# Antibody Fv variants against a Lutibacter DUF1573 domain-containing protein

The target is a DUF1573 domain-containing protein from Lutibacter.

Target sequence: MKKNILFLLAIAFCTLSYSQNNQGILSFESETIDYGNIEQNADGNRYFVLTNTGNQPIIIEKIKSSCGCTVVSKPDKPILPNKTAKIKVNYATNRIGGFSKMITVYSNASEARKVVRIKGIVNSSKKNIASTTIK

Starting antibody Fv (H: heavy chain, L: light chain, each numbered sequentially): VH: QVQLKESGPDLVQPSQTLSLTCTVSGFSLTKSLIHWVRQPPGKGLEWVGTLGTKIPPSYNSALKSRLSISRDTSKNQVFLKLSSLETEDTAMYYCTRTLNLYVGKDEMDYWGQGTSVTVSS VL: DIQMTQTTSSLSASLGDRVTFSCRASQDIQKVVNWYQQKPDGTVKLLIFYADELASGVPSRFSGSGSGTDYSLTIANLEQEDFATYFCQQAYYVPKTFGSGTKLEIK

In silico complex, binder last:
Amino acid sequence: MKKNILFLLAIAFCTLSYSQNNQGILSFESETIDYGNIEQNADGNRYFVLTNTGNQPIIIEKIKSSCGCTVVSKPDKPILPNKTAKIKVNYATNRIGGFSKMITVYSNASEARKVVRIKGIVNSSKKNIASTTIK
Amino acid sequence: QVQLKESGPDLVQPSQTLSLTCTVSGFSLTKSLIHWVRQPPGKGLEWVGTLGTKIPPSYNSALKSRLSISRDTSKNQVFLKLSSLETEDTAMYYCTRTLNLYVGKDEMDYWGQGTSVTVSS
Amino acid sequence: DIQMTQTTSSLSASLGDRVTFSCRASQDIQKVVNWYQQKPDGTVKLLIFYADELASGVPSRFSGSGSGTDYSLTIANLEQEDFATYFCQQAYYVPKTFGSGTKLEIK
Repeated sequence: MKKNILFLLAIAFCTLSYSQNNQGILSFESETIDYGNIEQNADGNRYFVLTNTGNQPIIIEKIKSSCGCTVVSKPDKPILPNKTAKIKVNYATNRIGGFSKMITVYSNASEARKVVRIKGIVNSSKKNIASTTIK
Repeated sequence: QVQLKESGPDLVQPSQTLSLTCTVSGFSLTKSLIHWVRQPPGKGLEWVGTLGTKIPPSYNSALKSRLSISRDTSKNQVFLKLSSLETEDTAMYYCTRTLNLYVGKDEMDYWGQGTSVTVSS
Repeated sequence: DIQMTQTTSSLSASLGDRVTFSCRASQDIQKVVNWYQQKPDGTVKLLIFYADELASGVPSRFSGSGSGTDYSLTIANLEQEDFATYFCQQAYYVPKTFGSGTKLEIK
């Protein structure tokens, strides 16, 4: 129960660690971008910033988003270890009201289907409206 | 402006540990990758390992069991330690830089002048 | 590990010549290939990165090309300072690997 059990646990731990170190890992600076309260037709462009914190290159295969959110640009090259990349998204801010949209990043990374989110509230902003008190 | 300079002993004995220092200036270690590359006499270049900004060092598999790469950002220094030296570890040792700007590119854009290390009894 | 093969160990050429160096990867490395020049005094500098992009301060007589597994470096109009050893390197996979080098000698 002494040396043999401890030795087997050490071997198992080493093999698990070694396996985990042979993948790309997508690490997002933030997994949710909150637009906050914005006026209608405000700039809808935002960036997800991510780093490959694994030890293998990451190829982004596709990015899917829900209606009202468009992927404007994604990395056009493999994301090598230690490299930082951006995914540019646009929300259609002509749509008044609250929104919450999911964006799914498909890749060869450790989490093959990575979900990130945008959210916010688009307010009506026409100038000849008297101040509206919202409680 | 950008400079890298290797320093350390020029003669070491087998079974000892080699300790080399790369002193950098003109750029930030926190935004760059530092590589060690060596060249045995009359032979080609061999990548030894890379010290990243956000991940553990990566090592050449042939050297991994004897190799450690680390840094001291406050002193602008990167360190190479290679234990259990063999005569085959005799080489010119270089430290090099990759600026961490582009997702699909990983070039060694600045090289130190190199430091010669002889492993001999 | 990725083998980078430079089958020619040395080339002889004259001033003003055009030479091409070849490098083959053992598998597709997505153009993540760099070319370095090593002078006889041991100094090394980057010439070409990402297969075909010219490094800062490198004369335009240097150019690179290739994709997949086959890559090349070309020097047009050789000058005295170009007689050196040339290494290709892949940096797509870990471990990073260099070719064995091709020495350019004056004829």

All structures and binding outcomes described here were computed by models; none was measured.

## H:K54Q + H:I55T + L:A91F

This variant combined two CDR-H2 swaps, H:K54Q and H:I55T, with L:A91F in CDR-L3. The predicted effect was neutral, so the parent stayed the starting design. H:K54 had only grazed target T51 and N82, and H:Q54 kept just the N82 touch. H:I55 had packed against T53 and N82; H:T55 did the same and added a hydrogen bond to N82. L:F91 packed on L80, which L:A91 had scarcely reached, and L:E53 gained a salt bridge with K77. The contacts don't explain why these additions brought no predicted benefit.

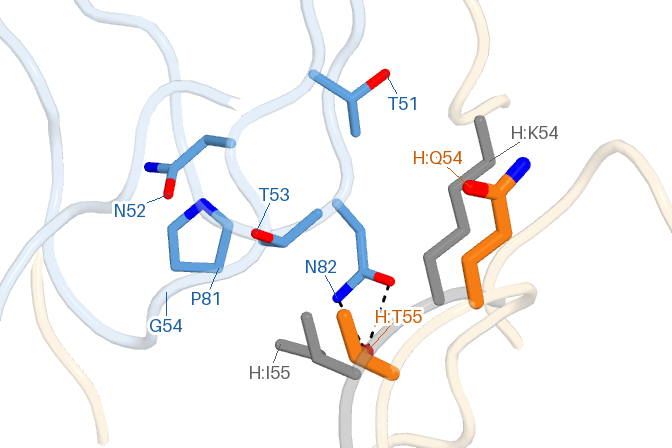
H:K54Q and H:I55T near target T53 and N82, with the old side chains gray, the new ones orange and the target's residues blue. Here and below, any dashes link polar atoms that lie close in one sampled model; some don't hold up in repeat predictions, and the text doesn't count them.

## L:A91Q

L:A91Q placed a polar side chain at the same CDR-L3 position, and was predicted to stabilize the complex. It became the new parent. The swapped residue itself changed little, with both alanine and glutamine only brushing target L80. The differences lay elsewhere: H:E107 formed a salt bridge with K83, L:E53 formed one with K77, and L:V32 packed on P78, while H:K105 lost its backbone hydrogen bond to K83. Pairing acids with target lysines suits their opposite charges, which may account for the gain, though how glutamine brought this about is unclear.

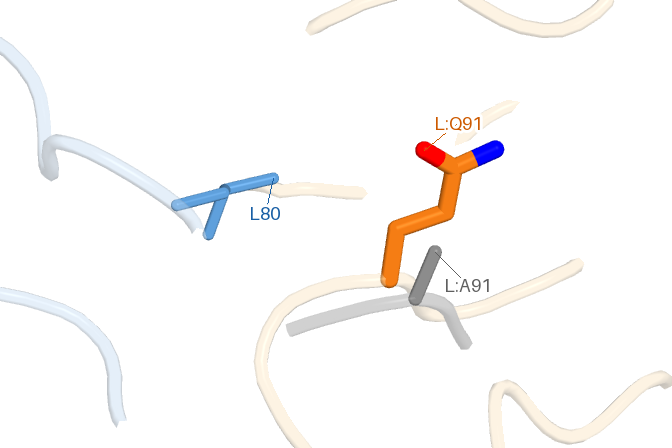
L:A91Q beside target L80.

## H:Y102T + H:V103I + L:E53D

Here two neighboring CDR-H3 swaps, H:Y102T and H:V103I, joined L:E53D in CDR-L2. Together they were predicted to destabilize the complex, and the parent was kept. H:Y102 had packed on target T84 and K86; H:T102 merely skimmed K83 and T84. H:V103 had packed on K77, I79 and A85 and shared a backbone-to-backbone hydrogen bond with T84, whereas H:I103 retained only a light touch on K86. L:D53 preserved the salt bridge with K77. Threonine's smaller side chain probably contributed to the lost packing, but the three swaps cannot be judged separately.

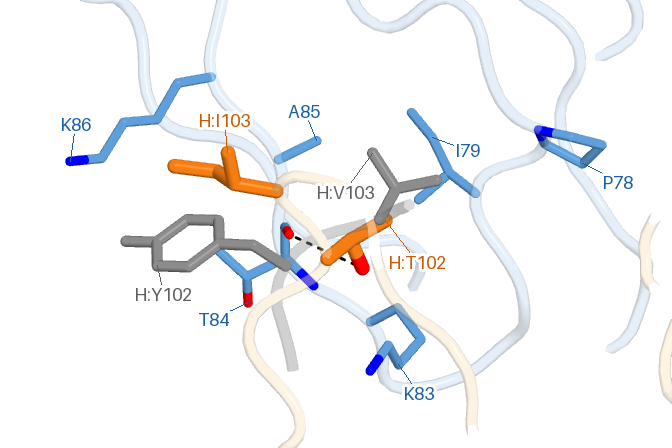
H:Y102T and H:V103I near target K83, T84 and K86, with the old binder laid onto the new pose.

## H:Y102E + H:V103M + L:Y50E

This variant put acids at H:102 in CDR-H3 and L:50 in CDR-L2, alongside H:V103M. The predicted effect was strongly negative, leaving the parent in place. H:E102 gave up the tyrosine's packing on target T84 and K86 for a backbone hydrogen bond to K83. L:Y50 had packed on K77, but L:E50 held no steady contact. H:M103, by contrast, preserved the valine's contacts and reached P75 as well, and H:L101 gained a backbone hydrogen bond to T84. Losing two aromatic side chains from the interface is a likely cause; neither new acid formed a salt bridge.

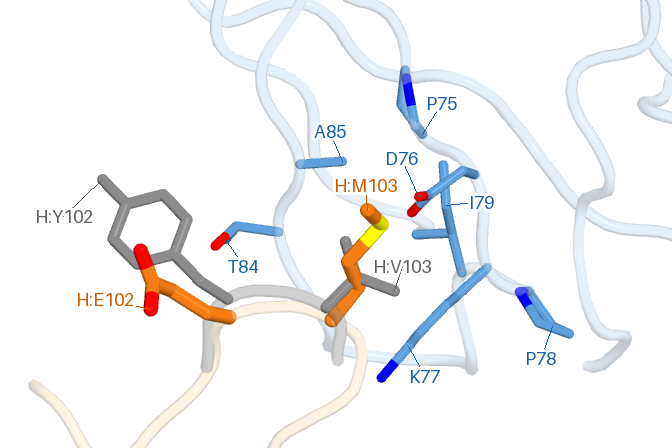
H:Y102E and H:V103M near target P75, K77, T84 and A85.

## H:I55L + H:V103Y + L:Y92F

H:I55L in CDR-H2, H:V103Y in CDR-H3 and L:Y92F in CDR-L3 were tried together. The set was predicted to stabilize the complex, and all three swaps were carried forward. H:Y103 maintained the valine's packing on target K77, I79 and A85 and its backbone pairing with T84, then added packing on P75 and hydrogen bonds to D76, including its backbone. L:F92 stayed on P57 and P78 and reached I59, while H:L55 kept T53 but lost N82. Tyrosine can both pack and hydrogen-bond, which may have helped at H:103, though the gain belongs to the set.

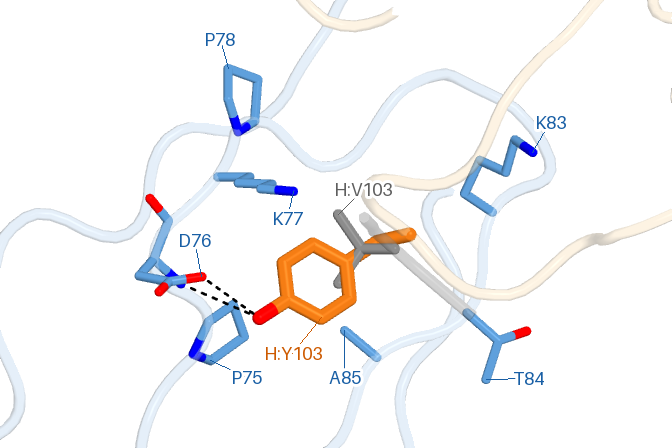
H:V103Y near target P75, D76, K77 and T84.

## H:L55I + L:F92Y + L:V94P

This variant reversed two recent swaps, with H:L55I and L:F92Y, and added L:V94P in CDR-L3. Its predicted effect was negligible, and the parent did not change. H:I55 recovered packing on target N82 while keeping T53. L:Y92 lost I59 but held P57 and P78. L:P94, like the valine, only skimmed N55 and Q56. Nearby, L:Y93 picked up packing on Q56 as H:Y102 lost A85. These small exchanges may have offset one another, as the side chains at H:55 and L:92 remained similar in size.

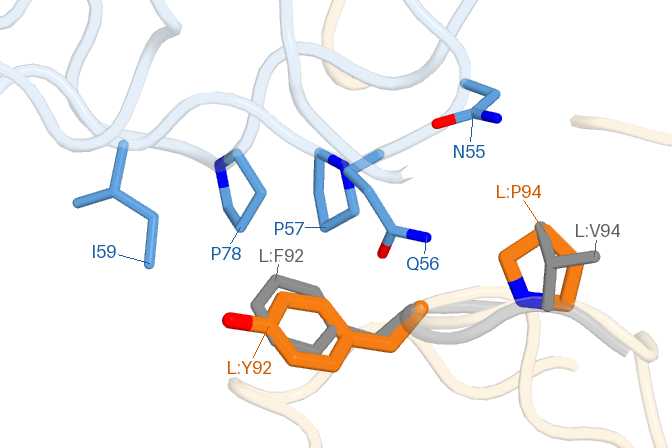
L:F92Y and L:V94P near target N55, Q56, P57 and P78.

## H:L33I

H:L33I exchanged one greasy side chain for another of the same size in CDR-H1, yet was predicted to destabilize the complex. The parent was retained. Both residues packed on target N82, so the direct contact offers no explanation. In CDR-H3, however, the backbone hydrogen bonds of H:N100 and H:L101 to K83 and T84 were rearranged, and H:Y102 lost its packing on T84. That lost aromatic contact may be part of the cost.

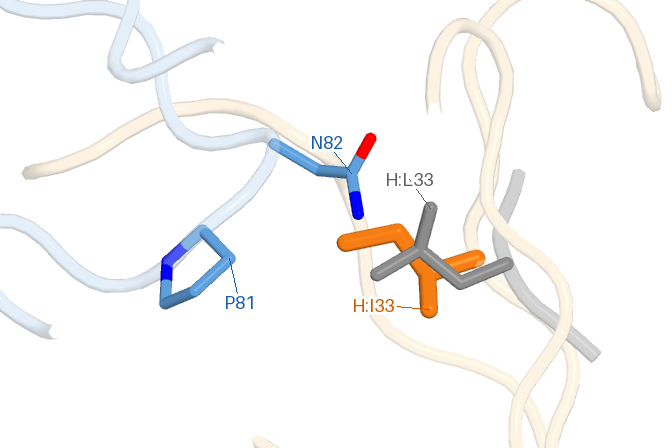
H:L33I beside target P81 and N82.

## H:D106E

H:D106E lengthened an acidic side chain in CDR-H3 without changing its charge. It was predicted to stabilize the complex and became part of the parent. Aspartate and glutamate alike made only slight contact with target K83, and no other contact changed. The negative charge near a lysine was preserved, but the contacts don't show why the longer acid should be better.

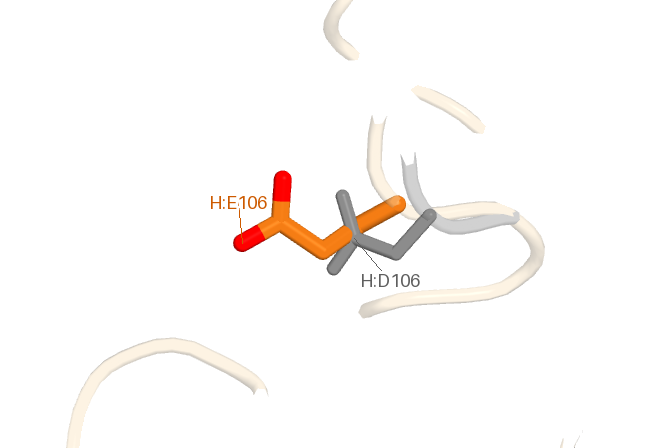
H:D106E, with no target residue close enough to be drawn.

## H:T53I

H:T53I replaced a polar CDR-H2 residue with a greasy one, and the predicted effect was close to nil. The parent stood. Both side chains sat at the margin, just touching target N82, while H:E107 gained packing on K83. With so little contact at H:53 before or after, the swap had little to alter.

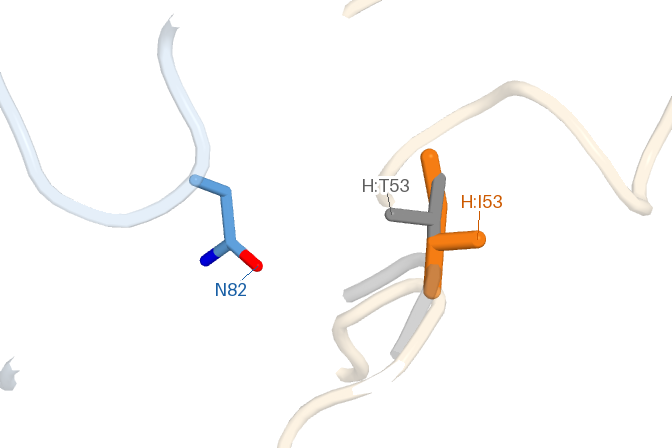
H:T53I near target N82.

## H:E106Y

H:E106Y substituted an aromatic residue for the CDR-H3 acid and was predicted to destabilize the complex severely. The glutamate stayed in the parent. On paper the tyrosine gained much: its side chain hydrogen-bonded to the backbone of target P78 and packed on P78 and L80, and H:K105 added a backbone hydrogen bond to K83. In return, H:E107 lost its salt bridge with K83, H:Y102 its packing on T84, and L:V32 its packing on L80. Removing a negative charge near K83 probably hurt more than the new contacts helped.

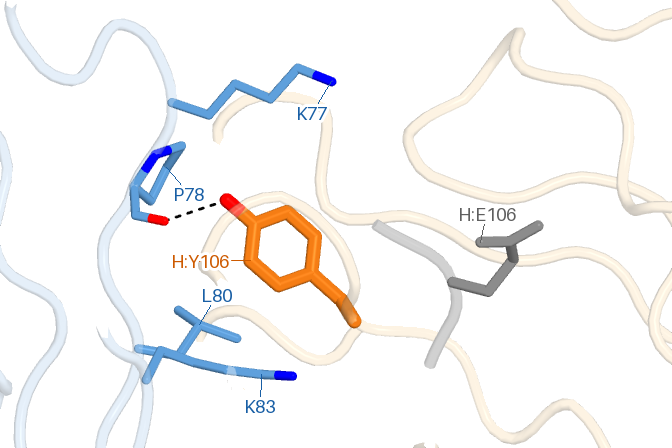
H:E106Y near target P78, L80 and K83, with the old binder laid onto the new pose.

## H:Y103L + H:G104R + L:V94G

Two adjoining CDR-H3 swaps, H:Y103L and H:G104R, were paired with L:V94G in CDR-L3. The predicted effect was very unfavorable, and the parent was unchanged. Its H:Y103 packed on target P75, K77, I79 and A85 and hydrogen-bonded to D76 and T84; H:G104 gave a backbone hydrogen bond to K77, and L:V94 just met N55. The variant's placement on the target was too uncertain to compare contacts. Leucine cannot replace tyrosine's side-chain hydrogen bonds, a plausible contributor, but the three swaps cannot be separated.

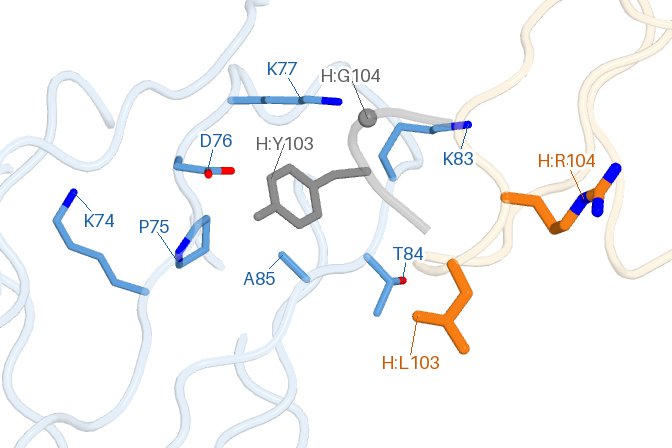
H:Y103L and H:G104R near target D76 and K77, with the variant laid onto the earlier design's pose.

## H:K54I

H:K54I removed a positive charge from CDR-H2, with no appreciable predicted effect. The lysine remained in the parent. Neither side chain held a steady target contact, and the only gain was H:Y102 packing on target K86. The result fits a position that lies outside the working interface.

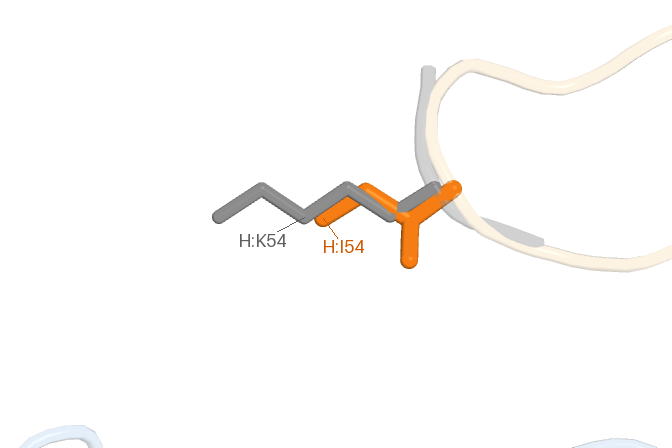
H:K54I, with no target residue close enough to be drawn.

## H:Y103H

H:Y103H tested the CDR-H3 tyrosine on its own, and the predicted effect was negative. The tyrosine was kept. Histidine still packed on target P75, K77, I79 and A85 and preserved the backbone pairing with T84, but both hydrogen bonds to D76 disappeared. New contacts from H:L101, a backbone hydrogen bond to T84, and from H:Y102, packing on K86, did not make up the difference. Losing the polar link to D76 is the likeliest reason.

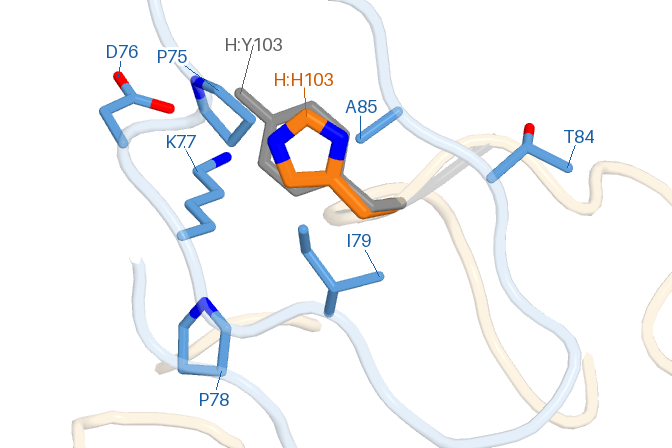
H:Y103H near target P75, D76, K77 and T84.

## H:G52P

H:G52P put a bulkier, more rigid residue in CDR-H2 and was predicted to leave binding essentially unchanged. The glycine stayed in the parent. H:P52 packed on target N82, where glycine had only brushed it, but H:L55 lost its own packing there. H:E107 also gained packing on K83. One contact on N82 seems to have been traded for another.

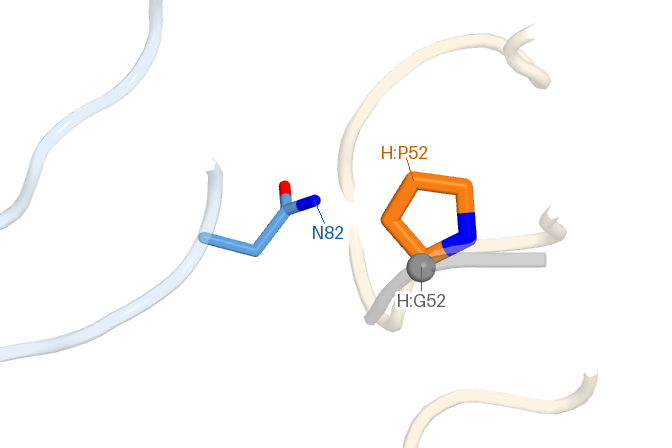
H:G52P beside target N82.

## H:Y103S + H:E106H + L:V32I

This variant joined H:Y103S and H:E106H in CDR-H3 with L:V32I in CDR-L1. It was predicted to destabilize the complex by a wide margin, so the parent held. H:S103 lost the tyrosine's packing and hydrogen bonds, leaving a faint touch on target K77. H:H106 had no steady contact, and L:I32 kept P78 but lost L80. H:L101 gained a backbone hydrogen bond to K83. Serine is too small to fill tyrosine's place, which probably accounts for some of the loss.

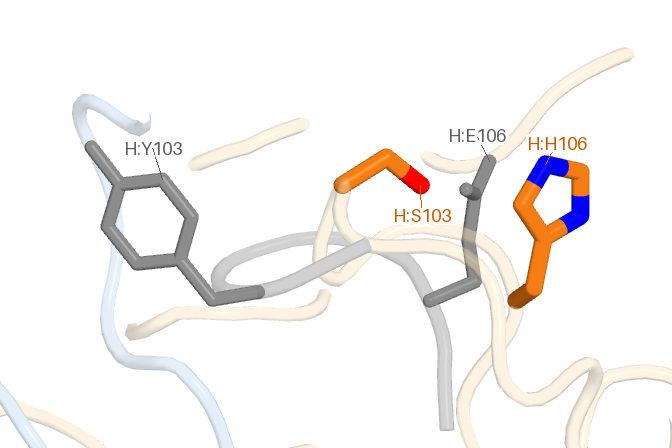
H:Y103S and H:E106H, with the old binder laid onto the new pose and no target residue close enough to be drawn.

## The overall best design

The best design carried H:I55L, H:V103Y, H:D106E, L:A91Q and L:Y92F, and was predicted to bind far better than the starting antibody.

Final sequence: VH: QVQLKESGPDLVQPSQTLSLTCTVSGFSLTKSLIHWVRQPPGKGLEWVGTLGTKLPPSYNSALKSRLSISRDTSKNQVFLKLSSLETEDTAMYYCTRTLNLYYGKEEMDYWGQGTSVTVSS VL: DIQMTQTTSSLSASLGDRVTFSCRASQDIQKVVNWYQQKPDGTVKLLIFYADELASGVPSRFSGSGSGTDYSLTIANLEQEDFATYFCQQQFYVPKTFGSGTKLEIK

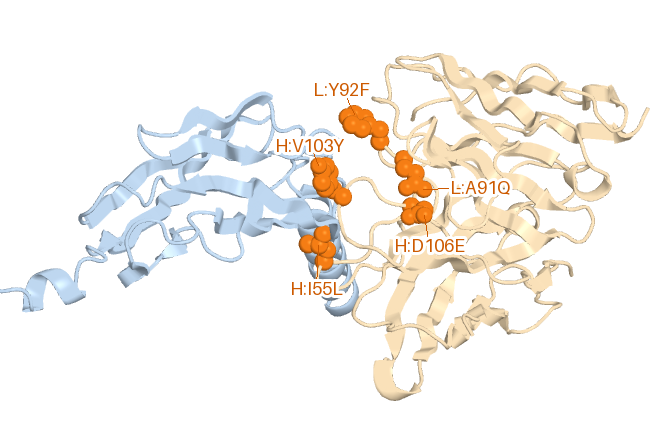
The whole final complex, with the target pale blue, the binder pale orange and the side chains that differ from the start shown as orange spheres.

## What this target wants from a binder

The predictions favor a CDR-H3 that carries most of the interface. At H:103 they favor tyrosine, which packs around K77 and hydrogen-bonds to D76; histidine alone was worse, and isoleucine, methionine, leucine and serine all appeared in losing sets. At H:102, keep the aromatic tyrosine, with the caution that threonine and glutamate were tried only in combinations.

Target lysines K77 and K83 call for acids nearby. Glutamate is favored at H:106, where tyrosine alone was strongly unfavorable, and H:E107 and L:E53 supply salt bridges. An acid is not welcome everywhere, though: L:Y50E lost its packing on K77, in a set that fared badly.

Around P57, P78 and L80, greasy or aromatic light-chain residues fit, notably L:V32 and either phenylalanine or tyrosine at L:92. Glutamine is favored at L:91, for reasons the contacts leave open. Leucine is preferred at H:33, against N82.

CDR-H2 is more forgiving: single swaps at H:52, H:53 and H:54 changed little, and H:55 appeared to accept leucine or isoleucine. Above all, avoid trading away H:Y103 or the acid at H:106 for new contacts elsewhere.